# Mutating a nanobody against a Fusobacterium DUF386 protein

The target is a DUF386 domain-containing protein from Fusobacterium.

Target sequence: MIVGKLKDIGLYKGLSKNLDKAIDSILKEEYKKGNVGKNEIDGEKVFFNVQEIEATKDVEEALFETHKKYIDIQIVIDGVENYGVLLSDEGLEVAEPFNYENDFGLFKKSPETIFTLCPEDFIIFFTDEPHMPCLKVNEKKSIKKVVYKIEK

Starting nanobody, numbered sequentially rather than by an antibody scheme: QVQLQESGGGLVQAGGSLRLSCAASGGTSRIFAMGWFRQAPGKEREFVAASNLYSGAIYYADSVRGRFTISRDNAKNTVYLEMNSLKPEDTAVYYCAASNFYSDVFMERSDFNFWGQGTQVTVSS

Predicted starting complex, target first:
């Protein structure tokens, strides 16, 4: 997991070719020009999803999710978003078994740490790193966000 | 088995409004998304709007953005499509769709695995 400012995301180039393509796309601000839904950078290897979230949610209604195929770079375009994070996958109660076709599993757990992301911030979740997105900051609000999906 | 029931279709003048509803019932799987597709005579079924019931993400086809609004009632497992400023080109059978698997985006037919019977919307000039 890496948290930082979008202006500094170039410091993290050199980890993989696919991650470098996503970072280059971010530095060009291509995510600001994307259509809602899927926007391809390199087919299924690197793309970003533009999402309009109707309302952020309370921690009590949220679950941790994991991925095994794709690394996520999470960016808030409009609004603010809290993220629940865990350093360990121990003691996770399975809510939905992992589905390899969807690259997705859900777990019940209280977050150990909550990060607040504003526009100009990013967070990278590597594969197998549990994360709880779309949490409210003070009150439930609409947000616009981007998720880069990077095949590891 | 998840079953979907549409209602609210009908005949309306151009510039008018309709509200469609779709209720999901049955089945034991979590429903991750519900949405609307439409099919005009001689055309392929096309995406209209969807709501990710887990994340709260919402999606619209470009042709309906600003005119149609998708909303939901979580207590009733129901989604609504409020259709405003209707045009003759909106004439179609409208199908409710649902998915019991996660996706980051719900905009393609393959993203949905449950389908309703459809309700006719006719917009006269």
């Amino acid at each position: 997991m890496i948290v930082g400012k979008l202006k500094d995301i170039g410091l993290y180039k050199g980890l993989s070719k696919n991650l470098d393509k996503a970072i280059d796309s971010i530095l060009k601000e291509e995510y600001k020009k994307g259509n809602v839904g899927k926007n391809e950078i390199d087919g299924e290897k690197v793309f970003f999803n533009v999402q309009e979230i109707e309302a952020t949610k309370d921690v009590e209604e949220a679950l941790f999710e994991t991925h095994k195929k794709y690394i996520d770079i999470q960016i808030v375009i409009d609004g603010v978003e809290n993220y629940g994070v865990l350093l360990s996958d121990e003691g996770l109660e399975v809510a939905e078994p992992f589905n390899y076709e969807n690259d997705f599993g859900l777990f019940k757990k209280s977050p150990e740490t909550i990060f607040t992301l504003c526009p100009e911030d990013f967070i990278i979740f590597f594969t197998d790193e549990p994360h709880m997105p779309c949490l409210k900051v003070n009150e439930k609000k609409s947000i616009k966000k981007v998720v880069y999906k990077i095949e590891k | 088995q998840v079953q979907l029931q549409e209602s609210g279709g009908g005949l309306v003048q151009a510039g008018g409004s309709l509200r469609l509803s779709c209720a999901a019932s049955g089945g034991t799987s979590r429903i991750f998304a519900m949405g609307w597709f439409r099919q005009a005579p001689g055309k392929e079924r096309e995406f209209v709007a969807a709501s990710n019931l887990y994340s709260g993400a919402i999606y619209y086809a470009d042709s309906v953005r600003g005119r149609f609004t998708i909303s939901r009632d979580n207590a009733k497992n129901t989604v609504y499509l409020e259709m405003n400023s209707l045009k003759p080109e909106d004439t179609a059978v409208y199908y409710c769709a649902a998915s019991n698997f996660y996706s980051d985006v719900f905009m393609e037919r393959s993203d949905f695995n449950f389908w309703g019977q459809g309700t006719q919307v006719t917009v006269s000039s």

Every structure here is a prediction, and every binding outcome is inferred from those structures, with nothing measured.

## Design 1: S55Y and D104G

S55Y in CDR2 with D104G in CDR3 is predicted to bind worse than the start. Tyr55 gains a hydrogen bond to target Glu65 and packs against Pro133 and Cys134, but Gly104 gives up the aspartate's salt bridge to target Lys149. That loss may outweigh the gains, though the two mutations cannot be separated.

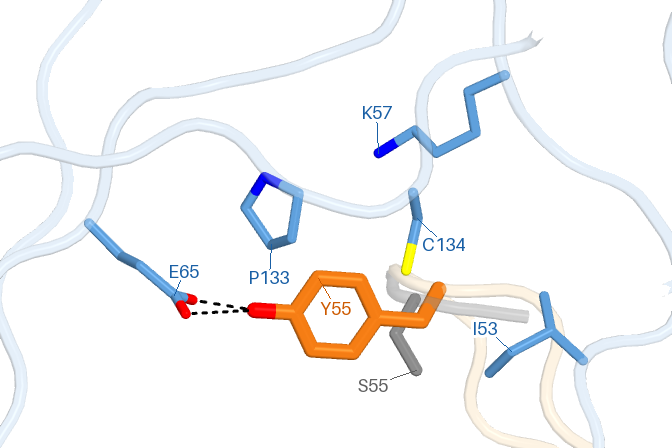
S55Y beside target Glu65, Pro133 and Cys134, with the old side chain gray, the new one orange and target residues blue. Only one of the repeated predictions is pictured each time, with dashes for its possible hydrogen bonds; the description keeps to bonds found in a majority of the models.

## Design 2: F32Y

F32Y in CDR1 leaves predicted binding about the same. The added hydroxyl hydrogen-bonds to target Glu96 while the ring loses contact with target Phe104, apparently an even trade. The start remains the running best.

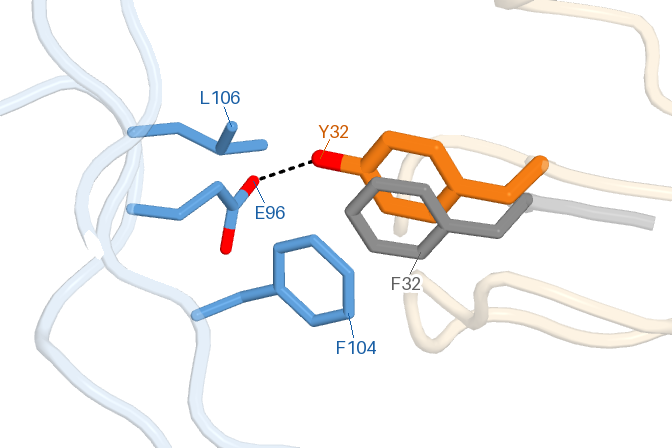
F32Y with target Glu96, Phe104 and Leu106.

## Design 3: F32W and D104E

The calculation favors F32W with D104E, and both are carried forward. Trp32 lays a larger ring against the same target residues, Glu96, Phe104 and Leu106. Glu104 keeps the salt bridge to target Lys149 and now also packs against that lysine, although this model lacks the backbone hydrogen bond to target Gln51. Either mutation could supply the gain.

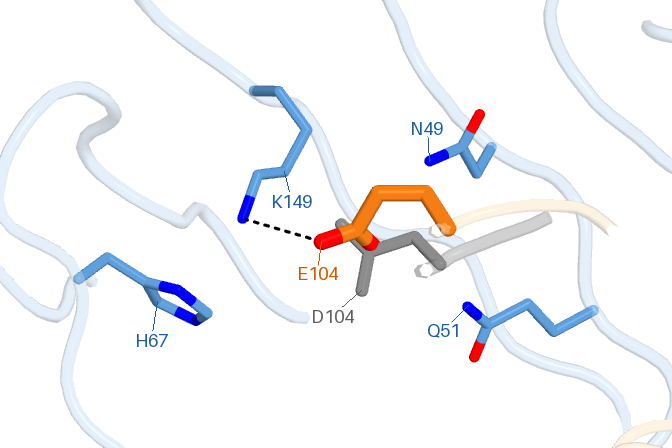
D104E among target Asn49, Gln51, His67 and Lys149.

## Design 4: M107L

M107L in CDR3 is predicted to bind more weakly than the running best. Methionine and leucine both only graze target Val36 and Gly37, so the contacts do not explain the result.

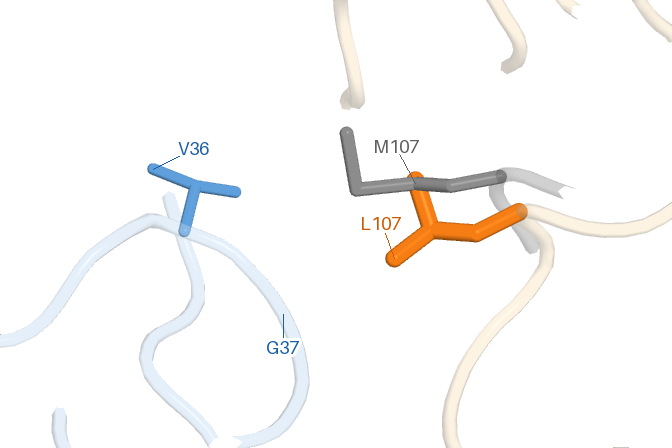
M107L near target Val36 and Gly37.

## Design 5: G56T

With G56T in CDR2, the nanobody is predicted to bind more tightly and becomes the running best. Thr56 retains glycine's main-chain hydrogen bond with target Glu54, packs against that residue, and adds hydrogen bonds to the target backbone at Glu54 and Ala55.

Elsewhere, binder Tyr54 settles against target Lys57 and Ala62, and framework Arg72 forms a salt bridge with target Glu54. Some contacts go, including the salt bridge from binder Arg30 to target Glu96, but firmer anchoring of CDR2 seems to more than compensate.

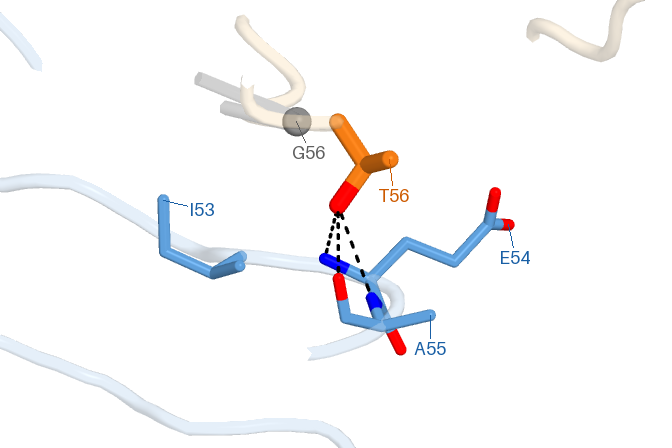
G56T alongside target Ile53, Glu54 and Ala55.

## Design 6: Y102K and E104Y

The CDR3 pair Y102K and E104Y is disfavored by the calculation. Lys102 trades a backbone hydrogen bond to target Asn102 for a salt bridge with target Glu65. Tyr104 packs broadly and hydrogen-bonds to target Glu65, His67 and Asp72, but cannot balance the charge on Lys149. As in Design 1, new contacts may not repay the loss of that ion pair.

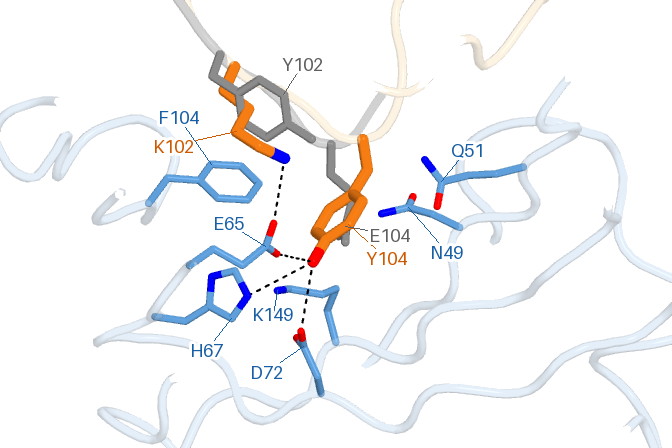
E104Y and Y102K with target Glu65, His67, Asp72, Phe104 and Lys149.

## Design 7: T56I and M107K

Combining T56I with M107K is predicted to make binding far worse. The nanobody cannot be placed reliably on the target, so there are no new contacts to read. Isoleucine lacks the hydroxyl that Thr56 offers the target backbone, a plausible cost, but the added charge at binder position 107 could also matter.

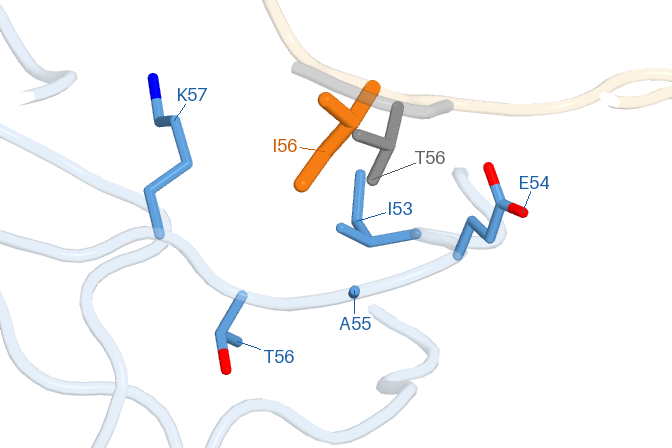
T56I with the target segment from Ile53 to Lys57.

## Design 8: T56G and F101Y

The reversion T56G, together with F101Y in CDR3, is predicted to bind worse. Tyr101 rests on target Asn102 just as phenylalanine does. Gly56 loses threonine's extra hydrogen bonds, and the contacts that binder Tyr54 and Arg72 gain in Design 5 disappear too, making the reversion the likelier cause.

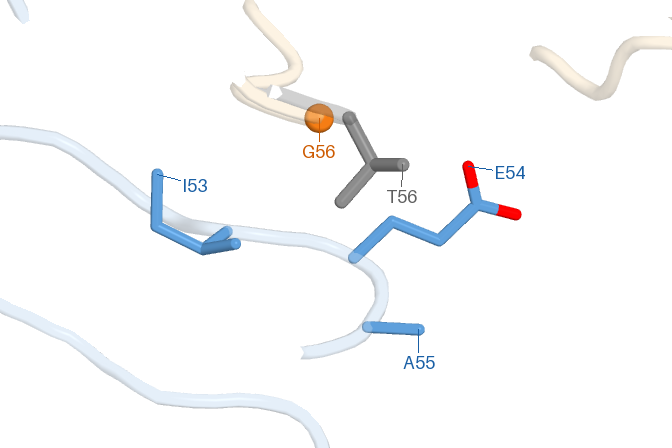
T56G beside target Ile53, Glu54 and Ala55.

## Design 9: R30K and Y54F

Weaker binding is predicted for R30K in CDR1 with Y54F in CDR2. Binder residue 30 hardly reaches the target in either form. Phe54 still lies against target Leu63, but loses the hydrogen bond to its backbone and the packing on Lys57 and Ala62. This suggests that the tyrosine hydroxyl helps seat the ring.

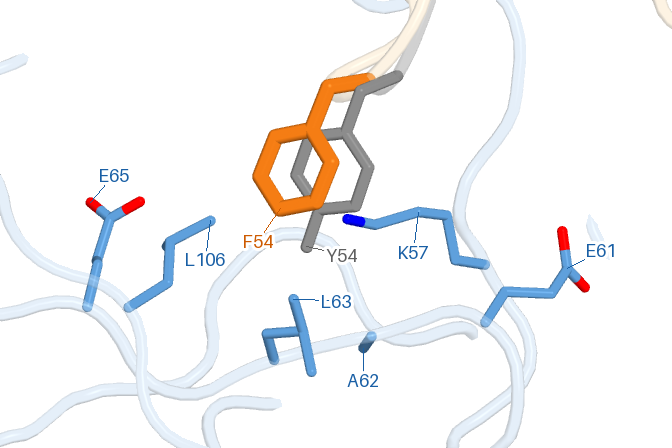
Y54F with target Lys57, Ala62 and Leu63.

## Design 10: T56K and E104V

T56K with E104V is strongly disfavored by the calculation. Lys56 keeps the main-chain bond to target Glu54 but not threonine's additional bonds, and it lies against target Lys57, from which binder Tyr54 disengages. Val104, short and neutral, makes little contact and forfeits the salt bridge to target Lys149. Disturbing both loops at once may explain the size of the drop.

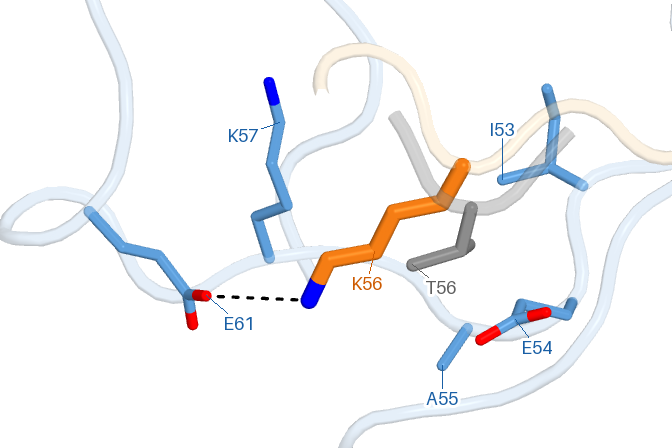
T56K near target Glu54, Ala55 and Lys57.

## Design 11: Y102F and V105W

A design carrying Y102F and V105W in CDR3 is predicted to bind much more weakly. Phe102 preserves the tyrosine's contacts. Where Val105 fits against target Gly37 and Asn49, Trp105 lies on Phe47 and Asn49, and binder Tyr59 loses its contact with target Val36. Tryptophan's bulk is the more likely problem, though it is not tested alone.

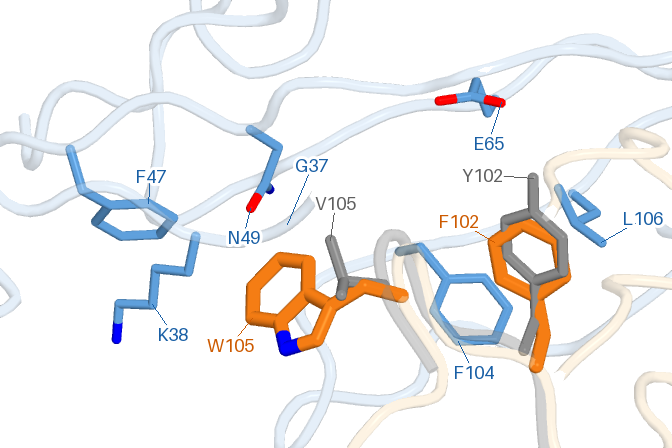
Y102F and V105W with target Gly37, Phe47, Asn49, Phe104 and Leu106.

## Design 12: Y54I and F101T

The calculation disfavors Y54I with F101T. Ile54 only brushes target Lys57, giving up the tyrosine's packing and hydrogen bonds, and Thr101 scarcely reaches target Asn102. Binder Thr56 and Tyr102 lose hydrogen bonds as well, so the smaller side chains may loosen their neighbors.

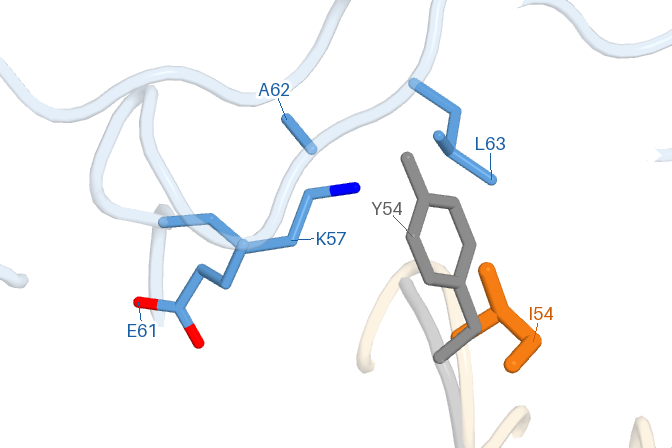
Y54I beside target Lys57, Glu61, Ala62 and Leu63.

## Design 13: Y54E and E104Q

Y54E with E104Q is predicted to bind far worse. No dependable model of the complex emerges, so any explanation rests on chemistry. The pair removes both the ring that lies on target Leu63 and the charge that meets target Lys149.

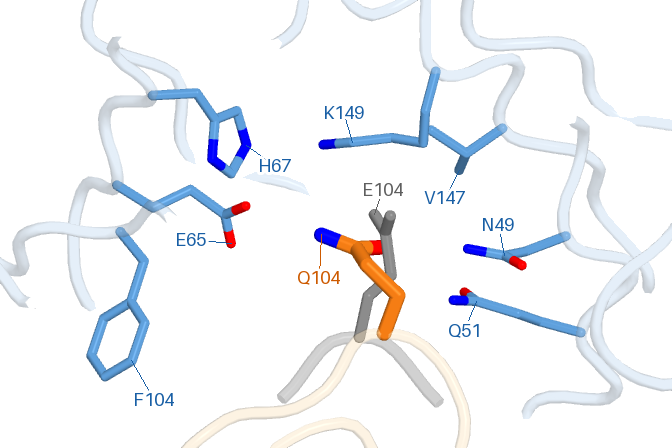
E104Q among target Asn49, Gln51, Glu65, Phe104 and Lys149.

## Design 14: N52G and F101Q

N52G in CDR2 with F101Q in CDR3 is predicted to bind better, and both join the running best. Gln101 replaces ring packing on target Asn102 with a hydrogen bond to target Asn99, and an amide plausibly suits this polar loop. Binder residue 52 has no persistent target contact before or after, so glycine could act through loop shape. Neither mutation can be credited alone.

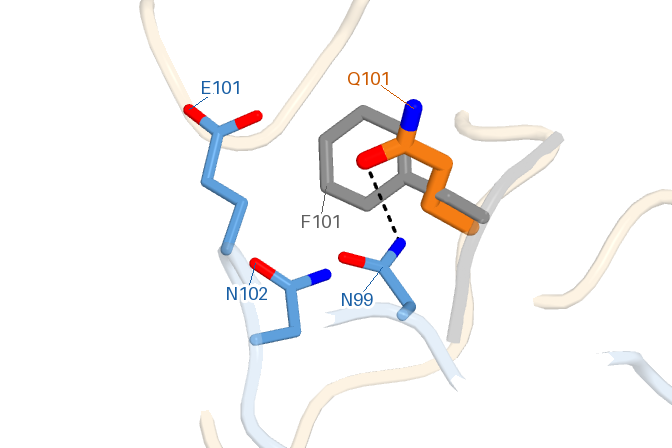
F101Q with target Asn99, Glu101 and Asn102.

## Design 15: Y54D

On its own, Y54D is predicted to bind far more weakly than the new running best. Aspartate loses the tyrosine's hold on target Lys57, Ala62 and Leu63, and forms no salt bridge with the lysine. Binder Trp32 also comes away from target Leu63 and Glu96, suggesting that the disturbance spreads to CDR1.

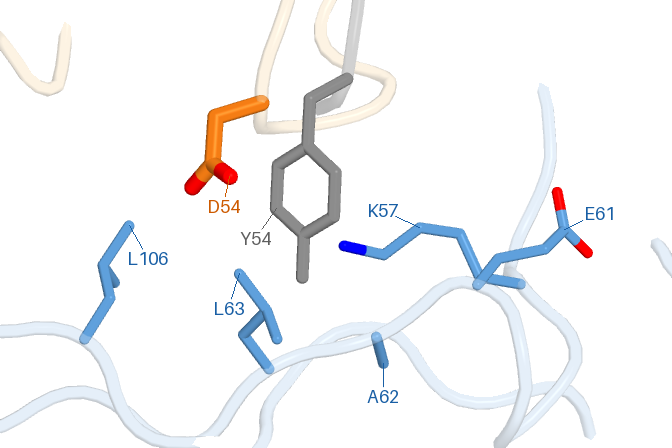
Y54D near target Lys57, Glu61, Ala62, Leu63 and Leu106.

## Design 16: Y54N

Y54N is also strongly disfavored by the calculation. Asn54 makes only glancing contact with target Lys57, and binder Arg72 loses its salt bridge to target Glu54. Since a neutral side chain of aspartate's size also fares badly, the missing ring and hydroxyl probably matter more than charge.

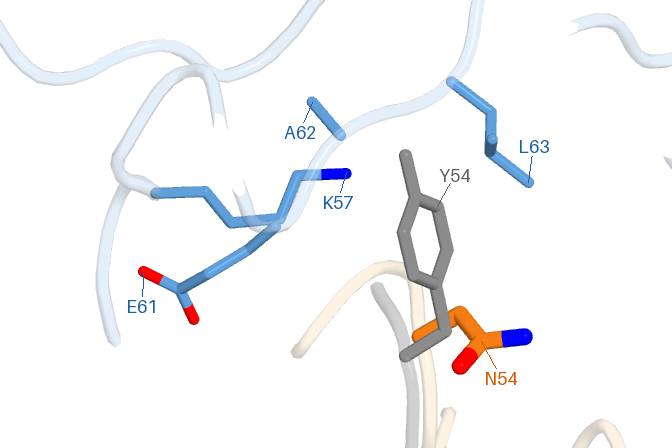
Y54N with target Lys57, Glu61, Ala62 and Leu63.

## The final design: F32W, N52G, G56T, F101Q and D104E

Design 14 is the best overall, accumulating the mutations of Designs 3, 5 and 14. It is predicted to bind far better than the start, with a confidently modelled interface.

Final sequence: QVQLQESGGGLVQAGGSLRLSCAASGGTSRIWAMGWFRQAPGKEREFVAASGLYSTAIYYADSVRGRFTISRDNAKNTVYLEMNSLKPEDTAVYYCAASNQYSEVFMERSDFNFWGQGTQVTVSS

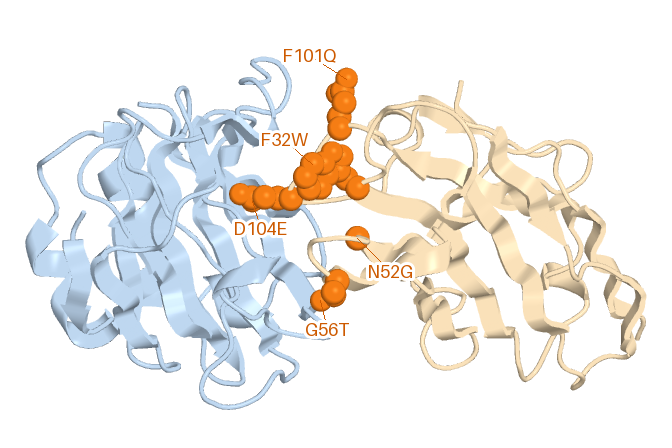
The final complex, with the target pale blue, the nanobody pale orange and side chains that differ from the start as orange spheres.

## What this target wants from a binder

In CDR2, the predictions favor side chains that hydrogen-bond to the target's backbone. Binder Tyr54 does so at target Leu63 while packing on that loop, and binder Thr56 does so at target Glu54 and Ala55. Single mutations support both choices. Alongside them, binder Ile58 pairs its main chain with target Glu52, and framework Arg65 and Arg72 form salt bridges with target Glu52 and Glu54.

In CDR3, the evidence at the contact positions comes from paired mutations and is less certain. The predictions favor an acid at 104 to meet target Lys149, even with target Glu65 and Asp72 nearby. The best design uses glutamate there, with a polar glutamine at 101, an aromatic ring at 102 against target Phe104 and Leu106, and a compact valine at 105. In CDR1, position 32 accepts each aromatic tried, with tryptophan carried forward.

The predictions argue against replacing binder Tyr54 or Thr56, neutralizing position 104, putting a bulky residue at 105, or assuming that the peripheral Met107 is free to change. Extra contacts do not improve predicted binding in the designs that give up the salt bridge to target Lys149.